A tryptophan that follows two prolines marks one edge of the binding site on the target, a DUF2480 family protein from Bacteroidota. The rest of the site is largely loop, mixing hydrophobic and charged side chains. An 81-residue minibinder meets it with its first two helices.

Target sequence: MFINKVENTGILALDLIDFKSNLAIQSFDIKTLLYREAIVKEKEFREALTAVDWSAFRNQAVAINCSVDAIIPPWVYMTLAEKLHPVAAYYDFKTVEALEIDLWIQALQAMDLSHFQQQKVVIRARPNIPASLYMLATERLIPIVQTLMYGEVGMAKVIFKKGKV

Starting binder: MSSEGLNPEEREALRRFQEEDGDFLEAALLELRSSDDRARIARLVISQLRLMFEAEGGRYPAEVQARVIERIEAELARLSR

A model of the two together, with the target as the first chain:
Amino acid sequence: MFINKVENTGILALDLIDFKSNLAIQSFDIKTLLYREAIVKEKEFREALTAVDWSAFRNQAVAINCSVDAIIPPWVYMTLAEKLHPVAAYYDFKTVEALEIDLWIQALQAMDLSHFQQQKVVIRARPNIPASLYMLATERLIPIVQTLMYGEVGMAKVIFKKGKV
Amino acid sequence: MSSEGLNPEEREALRRFQEEDGDFLEAALLELRSSDDRARIARLVISQLRLMFEAEGGRYPAEVQARVIERIEAELARLSR
């Protein structure tokens, strides 16, 4: 988590790439626990669940998915969460890509913003930043900053200025 | 599901289905009620039930299998009115 001062202007830079998680993300496909790769049968499912080496997910993010068109009773998701809770750093029923965005969002949500109070802040232009991160940063910063900008110092686009109203 | 018209063997099998696979049926009915494509969901559920009944090697008499499948078909018909 990085807060950078821009030396000659009193403008602080926020670089959203710094919130990208370095947590390893593993995929887990529910299909592997299904009877004939199609059906949840509780006894067989619970036996298969017990046979998984859950410690392999220690301190990782786990993206749970189902690659077959199956009816999954809701209690199945609860049993997966129960197994992952003591070992995984994060888990959810999502694609790997969506889970990565979740982690990015969570890091930005957890940032201590007190250093931005009444400051002029520029959010750096970077390729491949999910749109939701720009929106979240804006949501979190508008209540507390003097000015919010996008781009680079000297070439920044003003998004918000604290009003005189 | 009603047990009316079932012989004792069929009643026991229906009770066993409810005990062992009733949660699958309830999840299927919930999915059917919330779906934008109910006909597709009904076909998927019936296909999965038939796969399960085949794999169980005759544990479920034909009348019980029919009763369970009829439950899905009836719910689809009810939701389509």

All structures and binding changes described here are computed, and none is measured in the laboratory. Each variant carries replacements in the incumbent, the best binder so far, and is compared with it.

## Variant 1

With Leu51Gln, the predicted complex stays about as stable as before. Leu51, on the binder's second helix, only grazes target Ala38, and glutamine finds no lasting partner. There is apparently little hydrophobic contact to lose, and leucine stays.

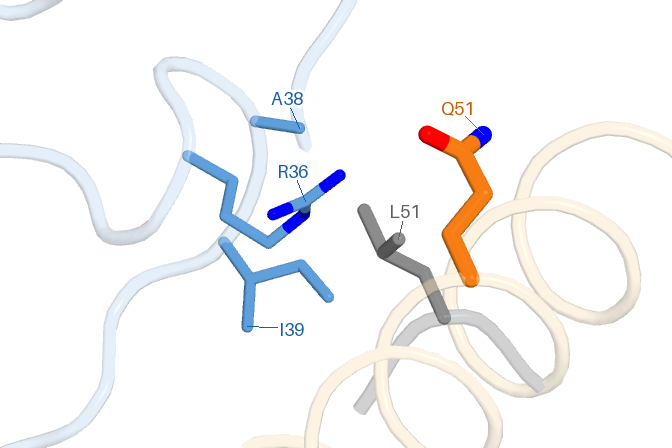
Leu51Gln near target Arg36, Ala38 and Ile39, with the old side chain gray, the new one orange and target residues blue. Each close-up shows one of several predicted models, with close polar atoms joined by dashes; the text follows the consensus of the predictions, so the two can differ.

## Variant 2

Variant Glu56Asp has a predicted affinity similar to the incumbent's. Farther along the second helix, glutamate forms a salt bridge with target Lys41, whereas the shorter aspartate hydrogen-bonds to target Tyr35. One polar contact seems to offset the other, and the incumbent stands.

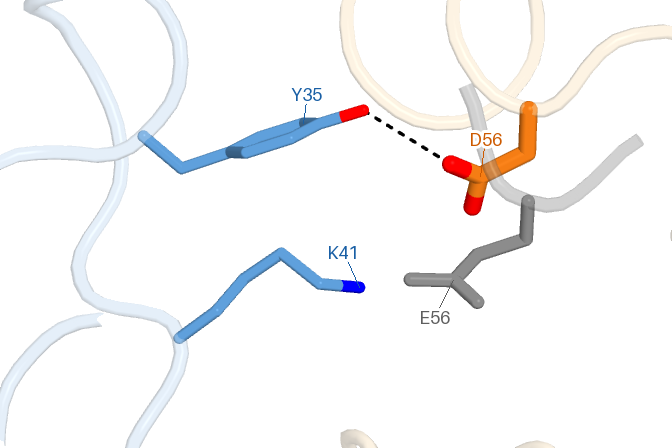
Glu56Asp with target Tyr35 and Lys41.

## Variant 3

When Leu44Tyr is tried, modelled binding drops. Leu44, on the second helix, rests against target Asp69 and Ile71. The variant has no reliable pose, so crowding of this loop by the larger ring is only a possible cause. Leucine is retained.

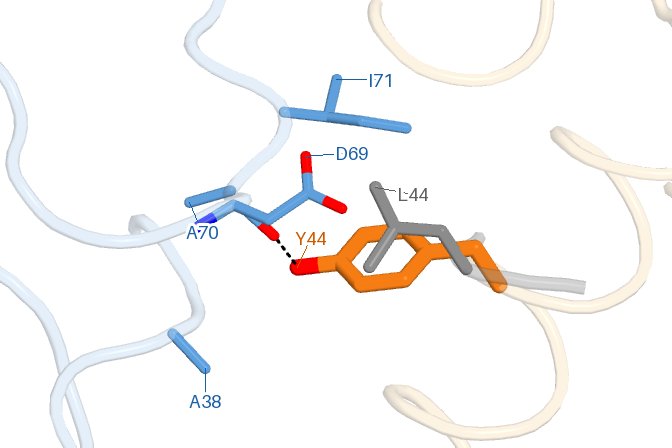
Leu44Tyr with target Ala38, Asp69, Ala70 and Ile71.

## Variant 4

In terms of predicted binding, Ala27Ser + Gln48Ile + Leu51Tyr + Met52Glu is a step backward. In the incumbent, Ala27 on the first helix touches target Pro73, Gln48 hydrogen-bonds to the backbone of target Ala38 and Asp69, and Met52 lies against target Ile39. Isoleucine cannot make those side-chain hydrogen bonds, and glutamate is a poor partner for a hydrophobic surface. With an uncertain pose and simultaneous changes, however, no single cause can be assigned. The set is dropped.

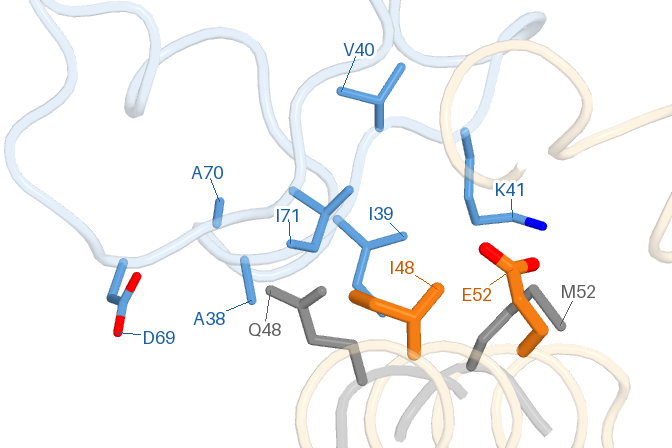
Gln48Ile and Met52Glu, with the variant laid onto the earlier pose, near target Ala38 to Lys41 and Asp69 to Ile71.

## Variant 5

Where Arg40Gln is made, predicted affinity slips. Arg40, early in the second helix, forms a salt bridge with target Asp69, which neutral glutamine cannot reproduce. The variant cannot be placed with confidence, but the lost charge pair is a plausible cause. Arginine stays.

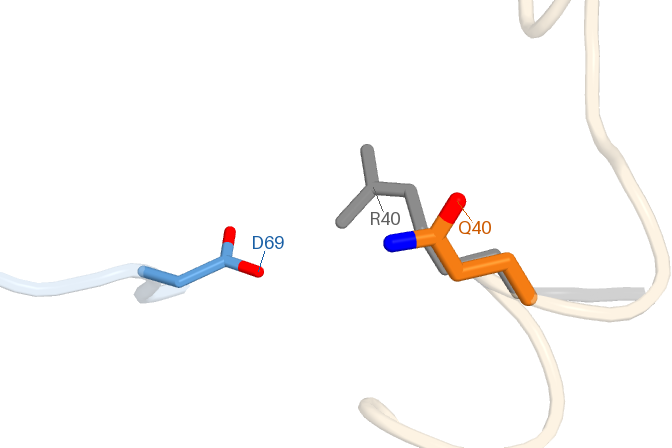
Arg40Gln, with the variant laid onto the earlier pose, beside target Asp69.

## Variant 6

After Val45Ala, the binder is predicted to bind much more tightly. Valine on the second helix presses against target Ile71, which alanine only brushes. Binder Leu44 and Gln48 now reach target Ala70, and Gln48 moves a backbone hydrogen bond from target Asp69 to Ile71. Binder Glu31 eases off target Ile71, and binder Asp23 no longer sits near the like charge of target Glu42. The smaller side chain probably lets the helix settle better against the loop. This variant becomes the incumbent.

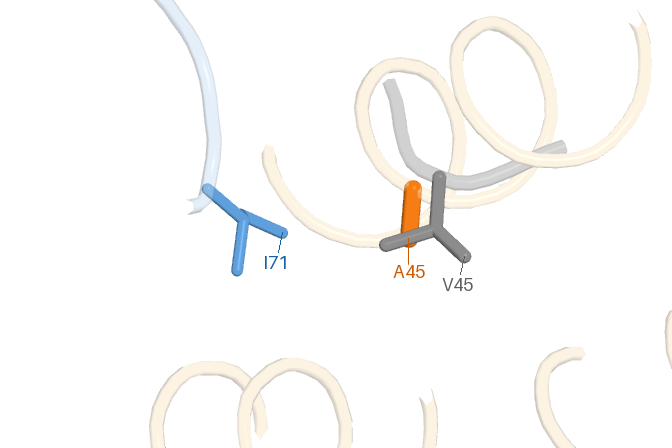
Val45Ala beside target Ile71.

## Variant 7

Owing to Glu31Asp, the modelled complex weakens. Both acids, on the first helix, make only marginal contact with target Ile71, so the local contacts do not explain the loss. Binder Asp23 again approaches target Glu42, and that repulsion may contribute. Glutamate is kept.

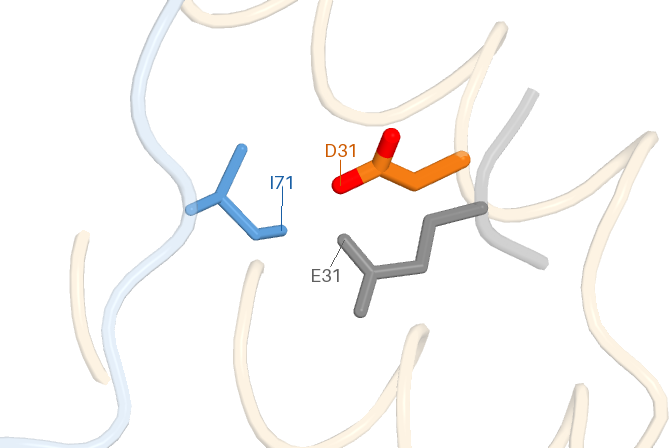
Glu31Asp beside target Ile71.

## Variant 8

Variant Glu31Leu + Leu51Glu + Glu54Gly + Ala55Phe has lower predicted affinity than the incumbent. Phenylalanine extends the contact at binder position 55 from target Tyr35 to Arg36 as well, while the other replaced positions remain peripheral. Elsewhere, binder Leu44 and Gln48 lose target Ala70, and the Gln48 hydrogen bond returns from the target's Ile71 backbone to that of Asp69. This reverses part of the fit gained with Ala45, which may explain the decline, although no one replacement can be blamed. None is kept.

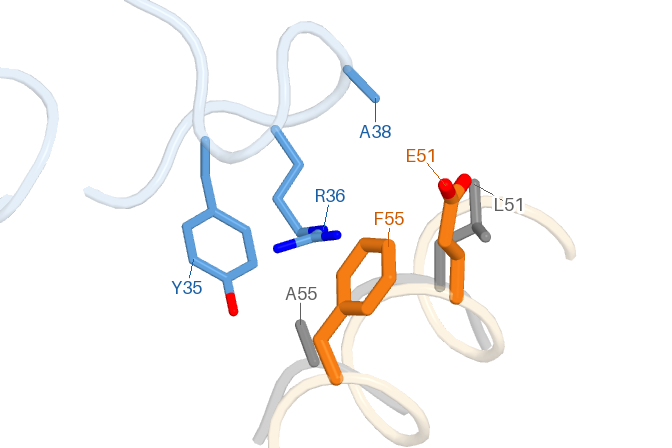
Ala55Phe and Leu51Glu, with the old binder laid onto the new pose, near target Tyr35, Arg36 and Ala38.

## Variant 9

With Glu31Gln + Ala45Met + Leu49Gln + Glu56Asp, modelled binding drops sharply. Methionine restores bulk against target Ile71, and aspartate gives up the salt bridge to target Lys41. Binder positions 31 and 49 contribute little contact before or after. Because Glu56Asp alone is neutral in variant 2, crowding at position 45 is a reasonable but unisolated suspect. The incumbent stands.

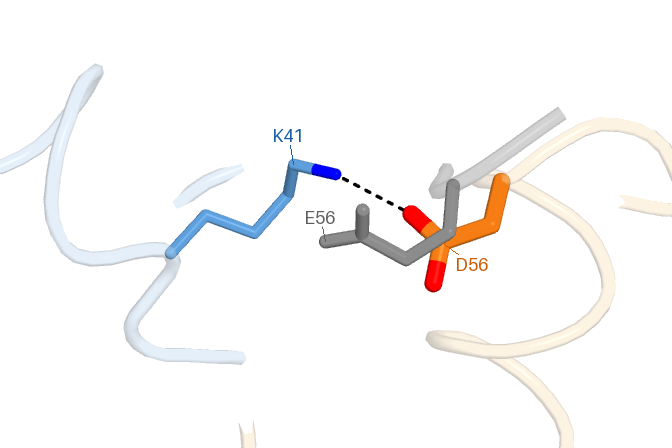
Glu56Asp beside target Lys41.

## Variant 10

For predicted binding, Phe24Ser + Ala45Val + Glu56Asp + Ala74Arg is a large step backward. The set removes the first helix's aromatic ring from target Ile71 and Pro73, restores the less favorable valine and shortens the acid paired with target Lys41. Binder Ala74, on the third helix, has no lasting target contact. No dependable pose emerges, so these effects cannot be separated, and the set is discarded.

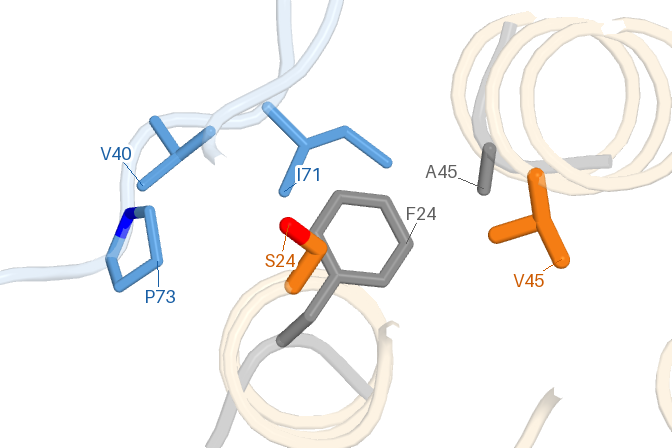
Phe24Ser and Ala45Val with target Val40, Ile71 and Pro73.

## Variant 11

Where Phe24Tyr + Leu44Ile + Ala45Phe + Ala55Glu is introduced, predicted affinity falls steeply. Binder positions 24, 44 and 45 all border target Ile71, and Ala55 rests on target Tyr35. A large ring at position 45 may obstruct the fit, but the pose is too uncertain to show this or to clear the other replacements. The incumbent is unchanged.

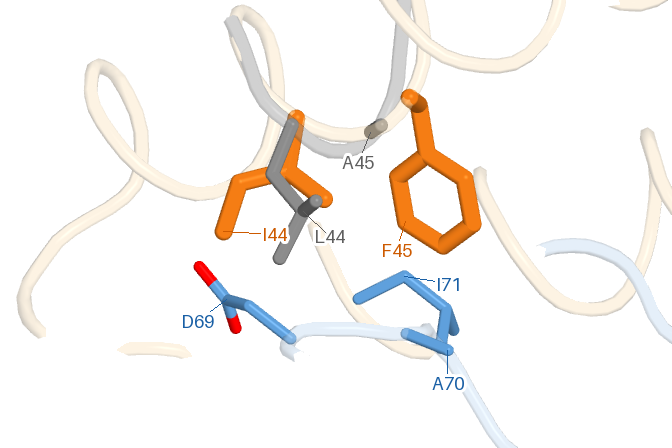
Leu44Ile and Ala45Phe with target Asp69, Ala70 and Ile71.

## Variant 12

After Asp23Ser + Phe24Trp + Arg38Pro + Gln48Ser, the model points to tighter binding. Tryptophan keeps the contacts with target Ile71 and Pro73, reaches target Ile39, and hydrogen-bonds to the Ile71 backbone, as its ring NH allows and phenylalanine cannot. Ser48 keeps only the hydrogen bond to the target's Ala38 backbone, so Trp24 may be taking over part of glutamine's role.

Ser23 loses aspartate's hold on target Pro73 and Trp75 but removes a negative charge from the vicinity of target Glu42. Binder position 38 makes no steady contact with either side chain. Binder Met52 gains target Tyr35 and Lys41, and binder Ala55 gains target Arg36. The credit belongs to the set, which is carried forward whole.

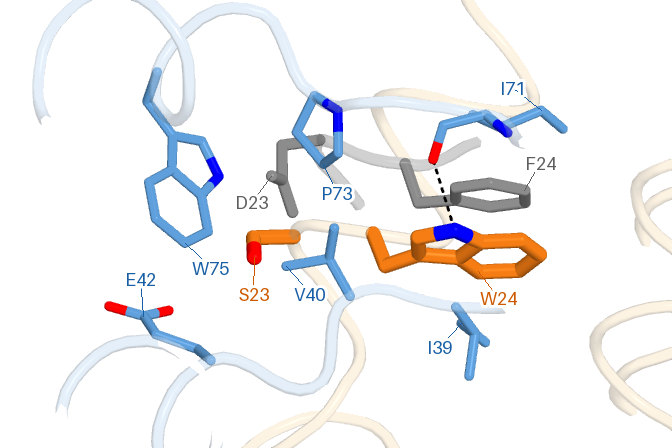
Phe24Trp and Asp23Ser with target Ile39, Val40, Glu42, Ile71, Pro73 and Trp75.

## Variant 13

With Ser3Ala, the computed complex holds as before. The position lies in the binder's N-terminal loop, where neither side chain engages the target. Serine stays.

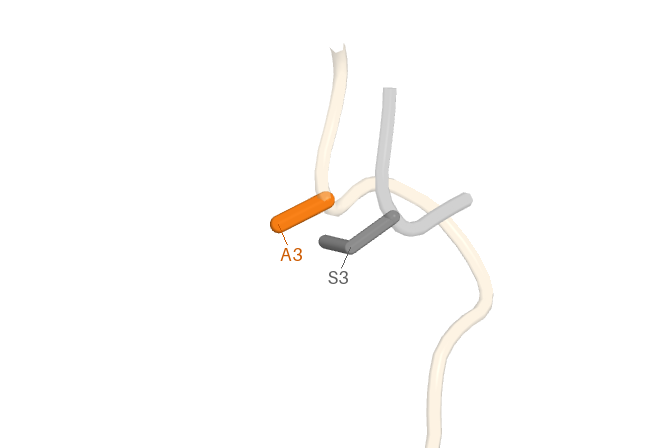
Ser3Ala, with no target residue close enough to be drawn.

## Variant 14

Variant Arg81Gln is similar to the incumbent in predicted affinity. The binder's C-terminal residue stays clear of the target in both forms, and a new contact between binder Ser48 and target Ile39 brings no evident benefit. Arginine is retained.

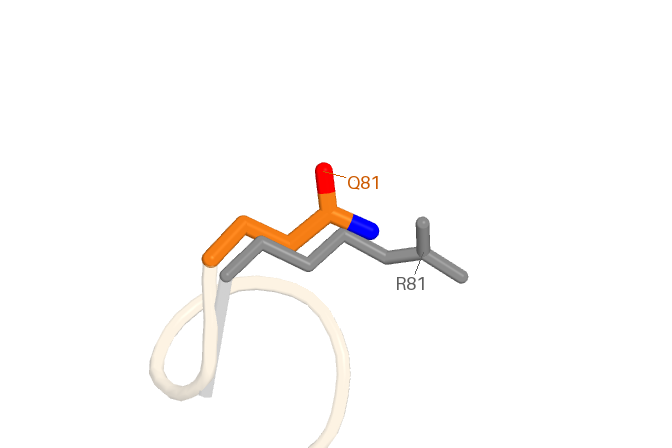
Arg81Gln, with no target residue near enough to be shown.

## Variant 15

When Ala27Phe is tried, modelled binding holds steady. Alanine on the first helix touches target Pro73, while phenylalanine spreads across target Ile71, Ile72, Pro73 and Pro74. Aromatic rings often pair well with proline, but the added contact yields no predicted gain, and the contacts do not show why. Alanine stays.

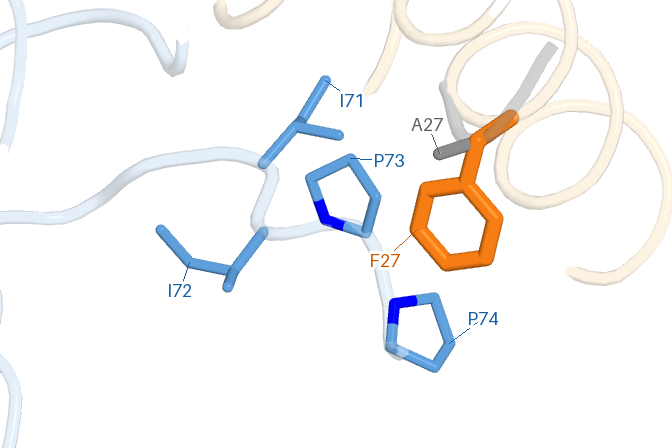
Ala27Phe with target Ile71, Ile72, Pro73 and Pro74.

## Variant 16

In terms of predicted binding, Asp21Val is an improvement. On the first helix, a salt bridge to target Lys41 gives way to hydrophobic contact with target Ile39. Neighboring binder Glu20 gains a backbone-to-backbone hydrogen bond with target Glu42 and a hydrogen bond to the backbone of target Lys43, though it also nears the like charge of target Glu44. Binder Ser48 loses its bond to target Ala38, and binder Met52 leaves target Lys41. The new packing and hydrogen bonds apparently outweigh these costs, and the variant becomes the incumbent.

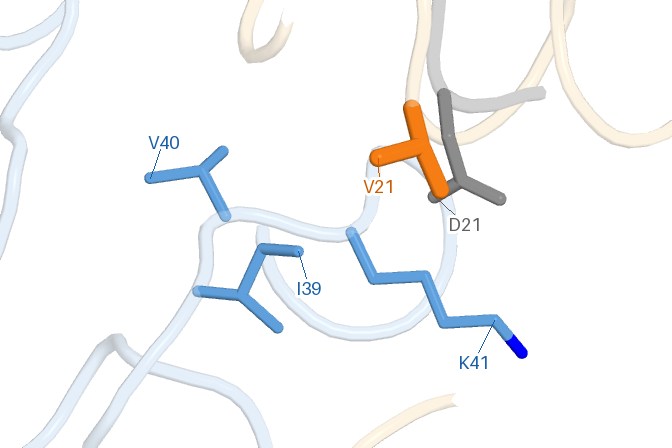
Asp21Val with target Ile39, Val40 and Lys41.

## Variant 17

Where Ser3Glu is made, predicted affinity is preserved. Glutamate, like serine and alanine here, has no lasting target contact, so the added charge appears not to matter. The incumbent stands.

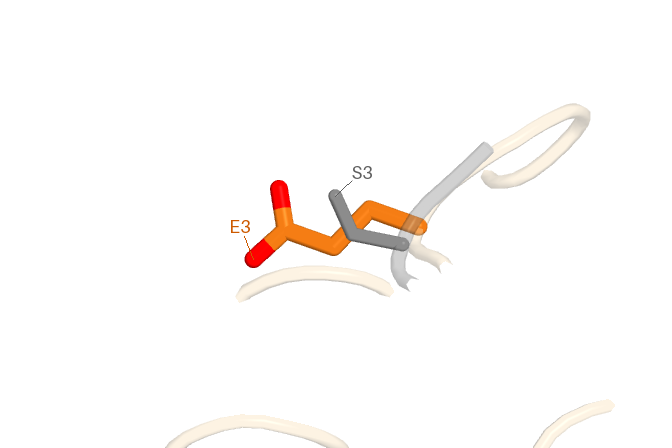
Ser3Glu, with no target residue within drawing range.

## The final binder and the target's preferences

The best design is variant 16, which differs from the start by Asp21Val + Asp23Ser + Phe24Trp + Arg38Pro + Val45Ala + Gln48Ser. It is predicted to bind far better than the starting binder, and its interface is modelled with confidence.

Final binder: MSSEGLNPEEREALRRFQEEVGSWLEAALLELRSSDDPARIARLAISSLRLMFEAEGGRYPAEVQARVIERIEAELARLSR

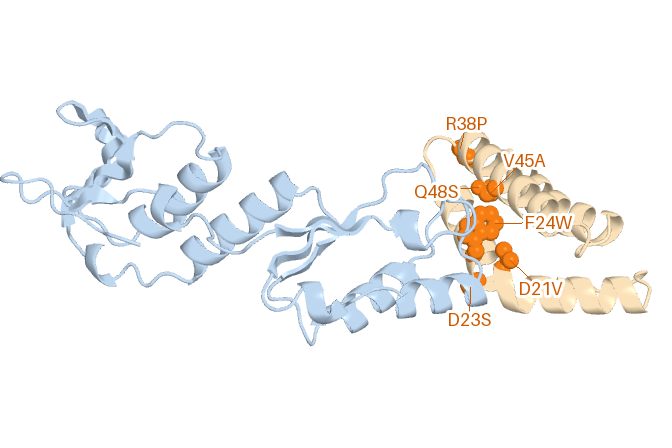
The final complex, with the target pale blue, the binder pale orange and side chains that differ from the start as orange spheres.

The predictions favor hydrophobic cover for target Ile39, Ile71 and Pro73, combined with hydrogen bonds to the target's backbone. On the binder's first helix, that means valine at 21, a small residue sufficing at 27, and a large aromatic at 24, where tryptophan also bonds to the Ile71 backbone, although it is tested only within a set. Binder Glu20 bonds to the backbone of target Glu42 and Lys43, and neutral Ser23 hydrogen-bonds to target Glu42 and Trp75.

On the second helix, the predictions favor a positive charge at 40 for target Asp69, leucine at 44 and, most clearly, small alanine at 45 beside target Ile71. Binder Met52 and Ala55 between them cover target Tyr35, Arg36 and Ile39, and position 56 tolerates either acid near target Tyr35 and Lys41.

The binder's termini offer no predicted gain in the replacements tried, and neither does extra bulk at 27. The changes to avoid, on these predictions, are neutralizing Arg40, shortening Glu31 to aspartate, placing tyrosine at 44 and enlarging the side chain at 45.